# Fitting an antibody to the RelE toxin

This site on RelE, a bacterial addiction module toxin, mixes aromatic and aliphatic side chains with charged ones. A binder has to cover the greasy patches without stranding the polar groups beside them.

The target sequence: MRVIALSTLKACWENNQALMDAREPALAWYRHVQKANWSTPADVKRDFRNASILRDGRVVFNIAGNKYRLVVWINYAYRVVYIRFIGTHAQYDAIDAQTI

The starting antibody Fv: VH: QVQLQETGGGLVQPGGSMKISCVTSGFTFSDYYMSWVRQSPGKGLEWVAEISNKAYGGTTYYAPSVKGRFTVSRDDSQNMVYLQMNNLRAEDTGIYYCAQSRGPFEGMNYWGQGTTVTVSS VL: DIVLTQTPLTLPVSPGQRATISCRASQSSLGPIMIIINWYQQKPGQPPKLLVHANKFLHSGVPARFSGSGSGTDFTLTIHPVEPEDFATYYCQQHFKNRRTFGGGTKLEIK

Predicted complex (target, then binder):
């Protein structure tokens, strides 16, 4: 999958040292997704069983166990993943994953 | 070669109704989001409405300035997108473009030439 | 809603020089959001054309003299060197809460 963008992911810990433990798990997710070839939500669930499949191409991943949430939008037809949000569980509770 | 062509513009009285159309070719229409964007003469661009692709159920979205007055729709069998405009106001005057994108965060890749809607007494 | 403010409104430059166009996004009170900017060029009597998508990626067929950059709320489109065919109006655009908004435009003019 083409992932847009790594700089969005890095901003999570580069702007807040308290979130540095997100770095390695988030980069592992990024490297996996770059090599993945997802054509359906079922493919995503096969790779990430704890992922939440929402409507209209939205997916929520757990990063570093249950500590962080990563929200994406996936265009399966064009094999592209847009990173919409990454943050702590508390930060995630303040957003709407379906519309962000 | 991707082609989009808007039709149905013209002069309409305030409070009136008009339906404009966009016929498309050169791409798999059902895979694409379709948008309407308007522009007043000598002014900037204003996004008006969008309709999602077949995979996402043809969900519609509207700018606050037109919500409740305008309806976007599509006919995937004819490769067409429509904009029904009701209770038209002078501020709705402009060139109306249809445009296609791959999704909500994607750029609008191809645009039509536009059709002019004039709301004047 | 996210408001996009473009500066300057009019940018006089000579061919061969650098042009820099700014797009600033308003902050959301609902928490951190990832703003994705698309850039368009429009010449008189023509529809807009996509130049840059997702902040920095050139659209197919766009010359390398165009570049997009920025993150957070501050974004730029740079043209270097400016060519005679680049005199046009430039718009930034974002998507948030299922709605698109455009900046007010920047007219690039010959000095």
């Amino acid at each position: 999958m083409r992932v847009i963008a790594l700089s969005t992911l890095k901003a999570c810990w580069e702007n807040n040292q308290a979130l540095m433990d997100a770095r390695e798990p988030a980069l592992a997710w990024y490297r996996h997704v770059q090599k993945a070839n997802w054509s359906t939500p079922a493919d995503v669930k096969r790779d990430f069983r704890n992922a939440s499949i929402l409507r209209d191409g939205r997916v929520v991943f757990n990063i570093a166990g249950n500590k962080y949430r990563l929200v994406v939008w996936i265009n399966y037809a064009y094999r592209v993943v847009y990173i919409r949000f990454i943050g702590t569980h508390a930060q995630y509770d303040a957003i709407d994953a379906q519309t962000i | 070669q991707v082609q989009l062509q808007e039709t149905g513009g013209g002069l309409v009285q305030p409070g009136g109704s008009m339906k404009i159309s966009c016929v498309t070719s050169g791409f798999t229409f059902s895979d694409y989001y379709m948008s309407w964007v308007r522009q007043s003469p000598g002014k900037g661009l204003e996004w008006v409405a969008e309709i999602s692709n077949k995979a996402y159920g043809g969900t519609t979205y509207y700018a606050p300035s037109v919500k409740g007055r305008f309806t976007v729709s599509r006919d995937d069998s004819q490769n067409m997108v429509y904009l029904q405009m009701n209770n038209l106001r002078a501020e709705d005057t402009g060139i109306y473009y249809c445009a296609q994108s791959r999704g909500p965060f994607e750029g609008m890749n191809y645009w039509g030439q536009g059709t002019t809607v004039t709301v004047s007494s | 809603d996210i408001v996009l403010t473009q500066t300057p409104l009019t940018l006089p430059v000579s061919p061969g020089q650098r042009a820099t166009i700014s797009c600033r996004a308003s902050q959301s009170s609902l928490g951190p959001i990832m703003i994705i900017i698309n850039w368009y060029q429009q010449k008189p009597g023509q529809p807009p054309k996509l130049l840059v998508h997702a902040n920095k990626f050139l659209h197919s067929g766009v010359p390398a003299r165009f570049s997009g950059s920025g993150s957070g709320t501050d974004f730029t489109l740079t043209i270097h060197p400016v060519e005679p065919e680049d005199f046009a109006t430039y718009y930034c655009q974002q998507h948030f809460k299922n709605r698109r908004t455009f900046g007010g435009g920047t007219k690039l003019e010959i000095k």

HC and LC mark the antibody's heavy and light chains, each numbered sequentially. All structures and outcomes here are model predictions, not experimental measurements.

## HC Y56S, HC F105G and LC L30A

HC Y56 lies against target D56 and G57 and hydrogen-bonds to the I74 backbone. HC F105 contacts target R58, W73, Y82 and R84, while LC L30 grazes target A94 and I95. Does shrinking all three leave the target more firmly bound in the model?

Result: No, far less firmly. The variant has no reliable pose. Lost aromatic surface is a plausible cause, though the edits cannot be separated.

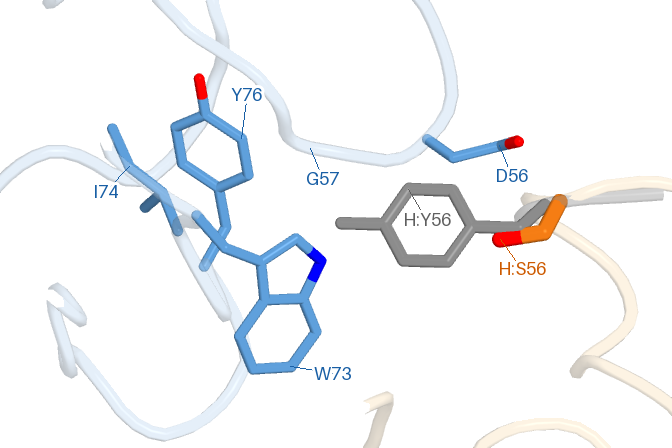
HC Y56S overlaid on the earlier pose near target D56, G57 and I74, with the old side chain gray, the new one orange and target residues blue. The close-ups each come from a single predicted structure, whose polar contacts are dashed; the description keeps to bonds found in a majority of the models.

## LC M34I

LC M34, in CDR-L1, rests against target T8 and R84, with a backbone hydrogen bond to R84. Would you expect isoleucine to help engagement?

Result: Yes, it is predicted to help, and it is kept. Those contacts persist, although LC A54 loses target I4. The stiffer, β-branched side chain may steady the loop.

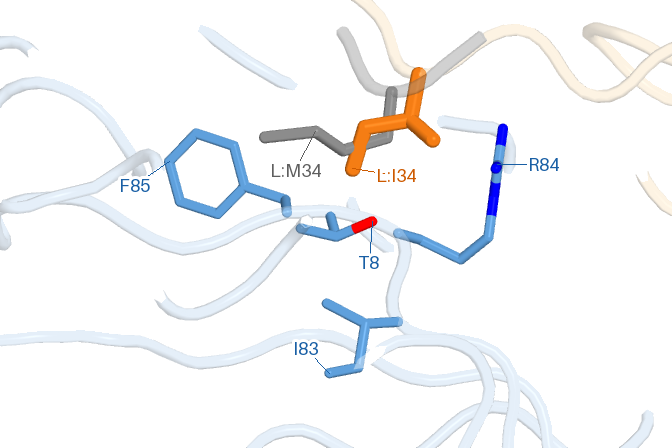
LC M34I near target T8, I83 and R84.

## LC G31F

LC G31, in the same loop, makes no lasting target contact. How should the phenylalanine variant rank against the best design so far?

Result: Above it in predicted binding, so F31 stays. The ring brushes target Q91 and I95, and LC A54 regains target I4. Extra nonpolar contact or a less floppy loop could explain the gain.

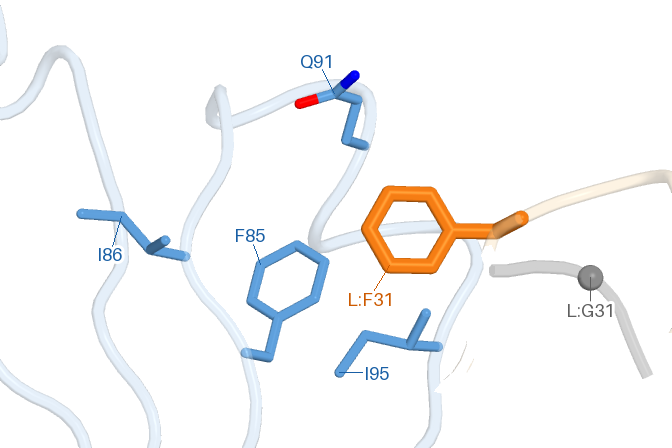
LC G31F near target Q91 and I95.

## HC R102G, LC S29D and LC K97N

HC R102, in CDR-H3, leans on target Y78 and hydrogen-bonds through its backbone to N75. LC S29 has no steady contact, and LC K97 now only skims target T99. What do these edits do to binding?

Result: Predicted binding strengthens, and all three carry forward. HC G102 keeps the N75 bond, and LC N97 bonds to target T99, backbone to backbone. LC D29 remains out of contact.

Elsewhere, HC Y61 and E106 gain hydrogen bonds to target D56 and N75 respectively, and HC F105 settles against target R58, while HC Y32 loses its bond to target Y78. Reduced positive charge may suit this arginine-bearing surface, but no single edit can take the credit.

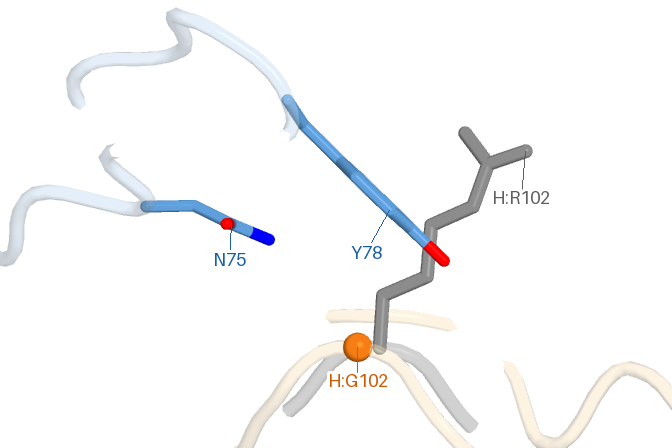
HC R102G near target N75 and Y78.

## LC I34L

LC I34 now touches target T8, I83 and R84. Is its isomer leucine an upgrade?

Result: No, a predicted downgrade. Leucine keeps T8 and R84, backbone bond included, but loses I83. Since isoleucine also outranks methionine, branching near the backbone seems to fit best.

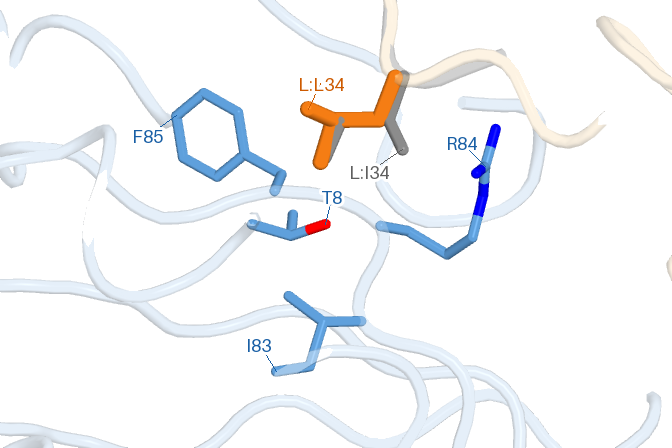
LC I34L near target T8, I83 and R84.

## HC Y32N, HC G102S and LC I36V

HC Y32 sits against target Y78, HC G102 bonds to target N75, and LC I36 contacts target Y82. Does this trio tighten the modelled grip?

Result: No, it loosens it. HC N32 hydrogen-bonds to Y78, HC S102 touches that ring and keeps the N75 bond, and LC V36 still reaches Y82. However, HC E106 loses its contact with Y78. The new interactions may not repay the lost packing.

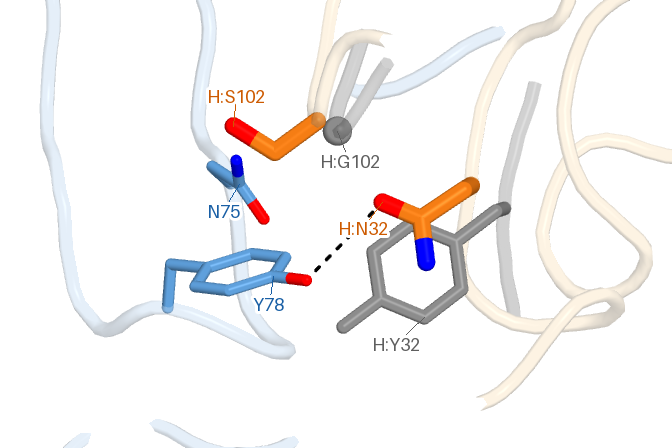
HC G102S and Y32N near target N75 and Y78.

## HC E106V

HC E106 hydrogen-bonds to target N75 and Y82 and lies against Y78 and Y82. Should valine help the antibody engage?

Result: No, it is predicted to hinder engagement greatly. Valine touches target W73 and Y82 but cannot replace the carboxylate's hydrogen bonds, probably the main cost. HC F105 also loses target R58, although HC Y32 regains its bond to target Y78.

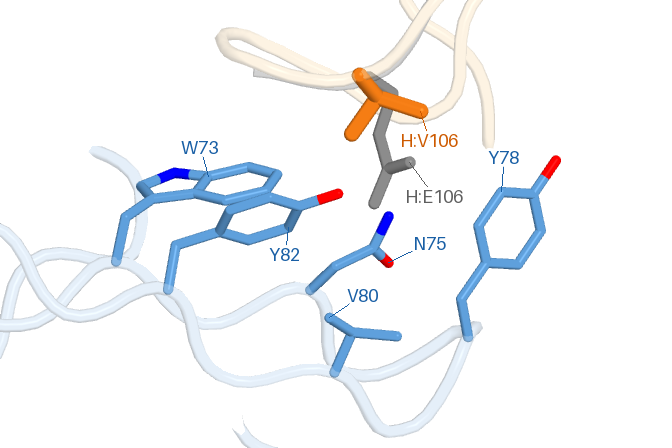
HC E106V near target W73, N75, Y78 and Y82.

## HC G103R

HC G103 lightly touches target W73. Where should an arginine variant rank?

Result: Far below the best design so far in predicted binding. The model cannot place it reliably. A long side chain may find no room here, or the loop may need glycine's backbone freedom.

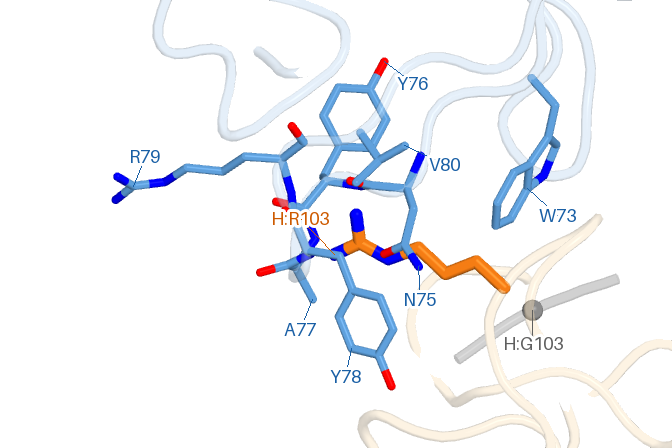
HC G103R overlaid on the earlier pose near target W73, N75 and Y78.

## HC G102R, LC F31G and LC N97K

HC G102 and LC N97 make backbone hydrogen bonds to target N75 and T99 respectively, and LC F31 now rests on target I95. What follows from restoring their starting residues?

Result: Predicted binding becomes much weaker. HC R102 keeps the N75 bond and regains target Y78, but LC G31 loses I95 and LC K97 only grazes T99. The bonds from HC Y61 to target D56 and HC E106 to target N75 also vanish. This supports the earlier edits as a group without apportioning credit.

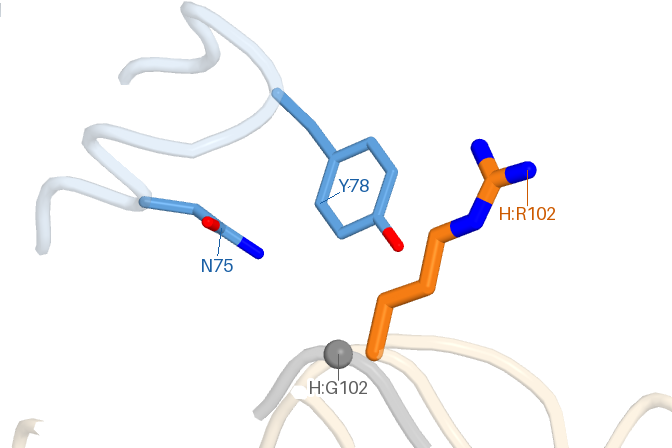
HC G102R near target N75 and Y78.

## LC F57E

LC F57, in CDR-L2, makes glancing contact with target R2 and I4. Is glutamate an upgrade?

Result: No, more of a predicted sidegrade, and F57 stays. Glutamate lies against R2 and forms a salt bridge with it. At the interface's edge, that attraction may only offset the cost of displacing water.

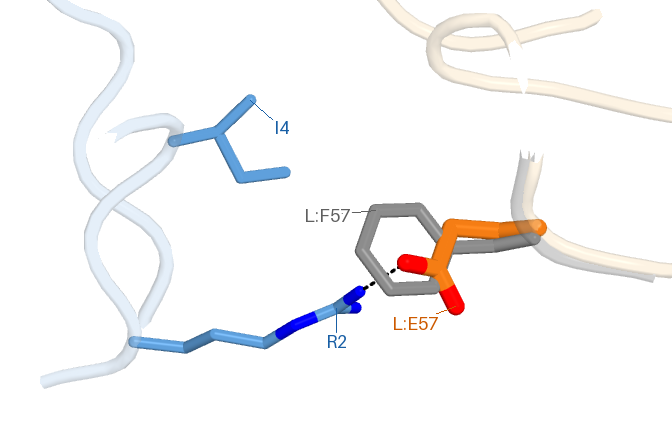
LC F57E near target R2 and I4.

## HC F105A

The HC F105 ring sits among target R58, W73, Y82 and R84. Does alanine hold the target more firmly in the model?

Result: No, far less firmly. Of those neighbours, alanine keeps only Y82. The backbone bonds from HC G102 to target N75 and LC I34 to target R84 break, and a new one from LC H95 to R84 does not rescue the design. The ring probably anchors the surrounding loops.

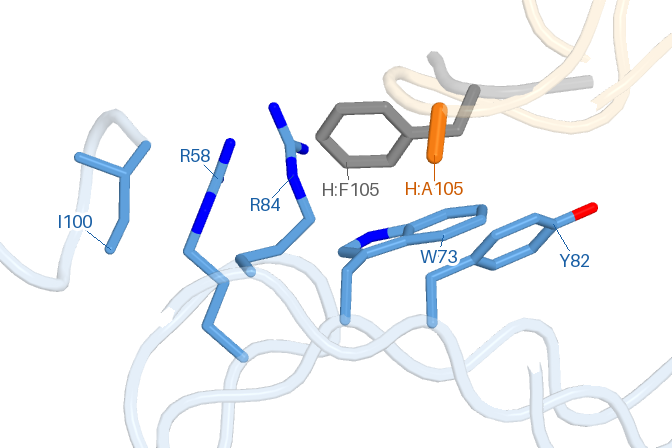
HC F105A near target R58, W73, Y82 and R84.

## HC N53S, LC F31G and LC I34L

HC N53 has no persistent contact, LC F31 touches target I95, and LC I34 meets target T8, I83 and R84. Would you expect these edits to aid engagement?

Result: No, they are predicted to hinder it. HC S53 stays out of contact and HC Y56 gains a bond to the target Y76 backbone, but the I95 and I83 contacts disappear. Both LC edits undo changes that helped individually, making them the likely causes.

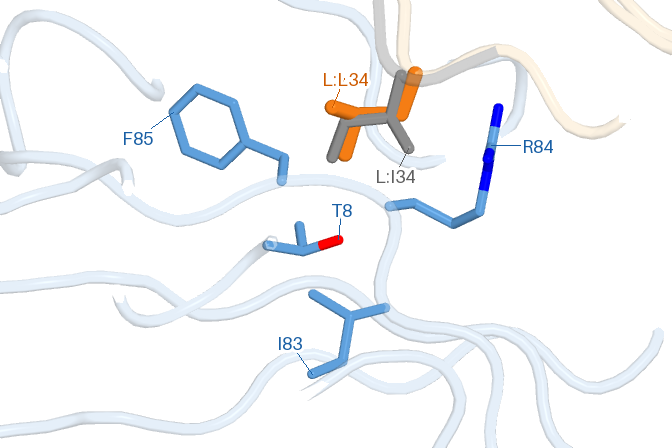
LC I34L near target T8, I83 and R84.

## HC Y33G, HC F105S and LC I33F

HC Y33 brushes target D56 and W73, HC F105 fills its aromatic and arginine niche, and LC I33 now lacks a steady contact. How should this variant rank?

Result: Far below the best design so far in predicted binding. HC G33 loses contact, and LC F33 just reaches target F85. HC S105 touches target Y82 and hydrogen-bonds to R84, but leaves R58 and W73. The same backbone bonds break as with alanine, suggesting that the missing ring is largely responsible.

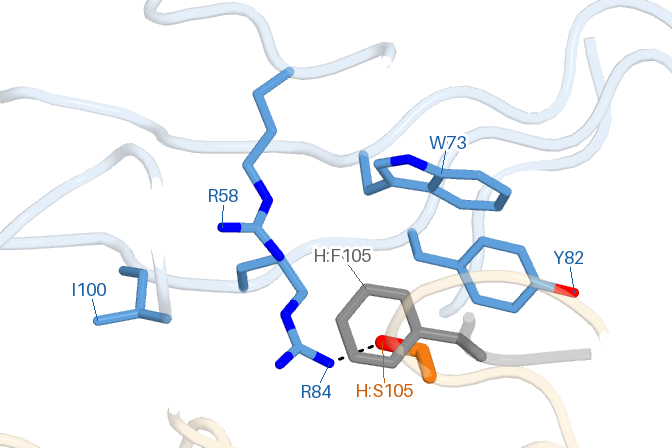
HC F105S near target R58, W73, Y82 and R84.

## LC A54L

LC A54, in CDR-L2, is in light contact with target I4 and Y82. What does leucine do to binding?

Result: Predicted binding becomes much weaker. Leucine presses against I4, but HC F105 loses target R58 and HC E106 loses target Y78. The added bulk may nudge the target away from CDR-H3.

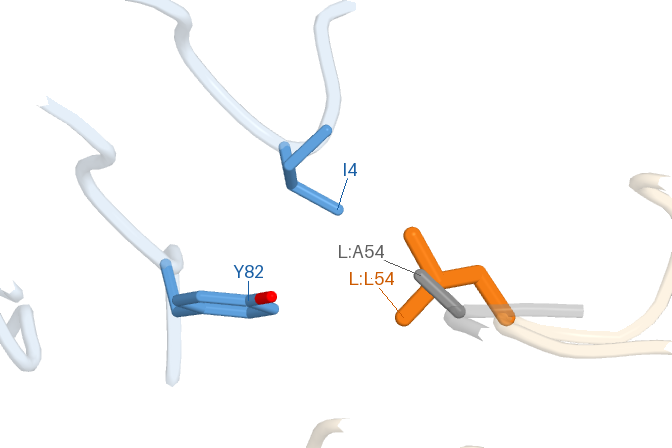
LC A54L near target I4 and Y82.

## HC G103M

HC G103 sits just within reach of target W73. Is flexible, uncharged methionine an upgrade?

Result: No, a large predicted downgrade, with no dependable pose. Arginine fares similarly, so crowding or backbone geometry is a likelier explanation than charge.

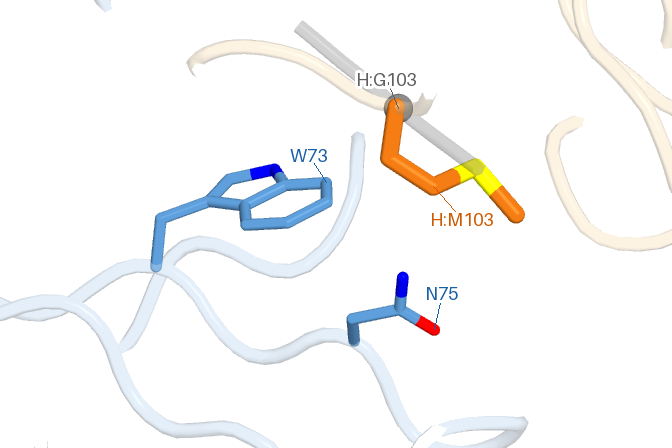
HC G103M overlaid on the earlier pose near target W73 and N75.

## HC P104F

HC P104 nestles against target W73. Does phenylalanine give a firmer predicted hold?

Result: No, a weaker one. The larger ring only skims W73. Proline probably both fits the indole surface and holds CDR-H3 in shape.

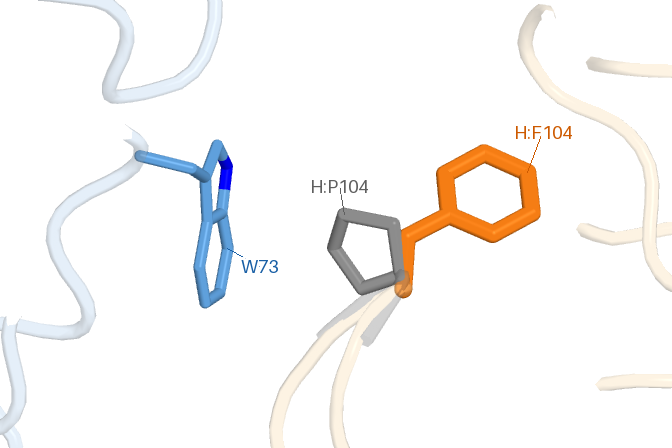
HC P104F near target W73.

## What this target wants

The best design overall carries HC R102G with LC S29D, G31F, M34I and K97N. Its predicted binding is far better than the start's, and its interface is modelled with confidence.

Its sequence: VH: QVQLQETGGGLVQPGGSMKISCVTSGFTFSDYYMSWVRQSPGKGLEWVAEISNKAYGGTTYYAPSVKGRFTVSRDDSQNMVYLQMNNLRAEDTGIYYCAQSGGPFEGMNYWGQGTTVTVSS VL: DIVLTQTPLTLPVSPGQRATISCRASQSDLFPIIIIINWYQQKPGQPPKLLVHANKFLHSGVPARFSGSGSGTDFTLTIHPVEPEDFATYYCQQHFNNRRTFGGGTKLEIK

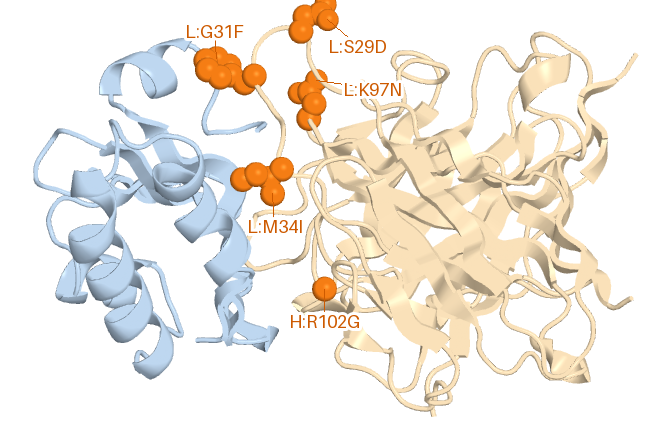
The final complex, with the target pale blue, the binder pale orange and side chains that differ from the start as orange spheres.

The predictions favor a CDR-H3 with glycine at HC 103, proline at HC 104 against target W73, an aromatic ring at HC 105 among target R58, W73, Y82 and R84, and glutamate at HC 106 bonding to target N75 and Y82. Nearby, HC Y56, T59 and Y61 engage target D56, though their individual worth is untested.

On the light chain, they favor β-branched isoleucine at LC 34, phenylalanine at LC 31 against target I95, and a small residue at LC 54. HC G102, LC D29 and LC N97 are supported as a set.

The predictions argue against adding bulk at HC 103, HC 104 or LC 54, shrinking HC F105, or making HC E106 nonpolar. A new contact, even a salt bridge, need not improve predicted binding, particularly if it disturbs the CDR-H3 core.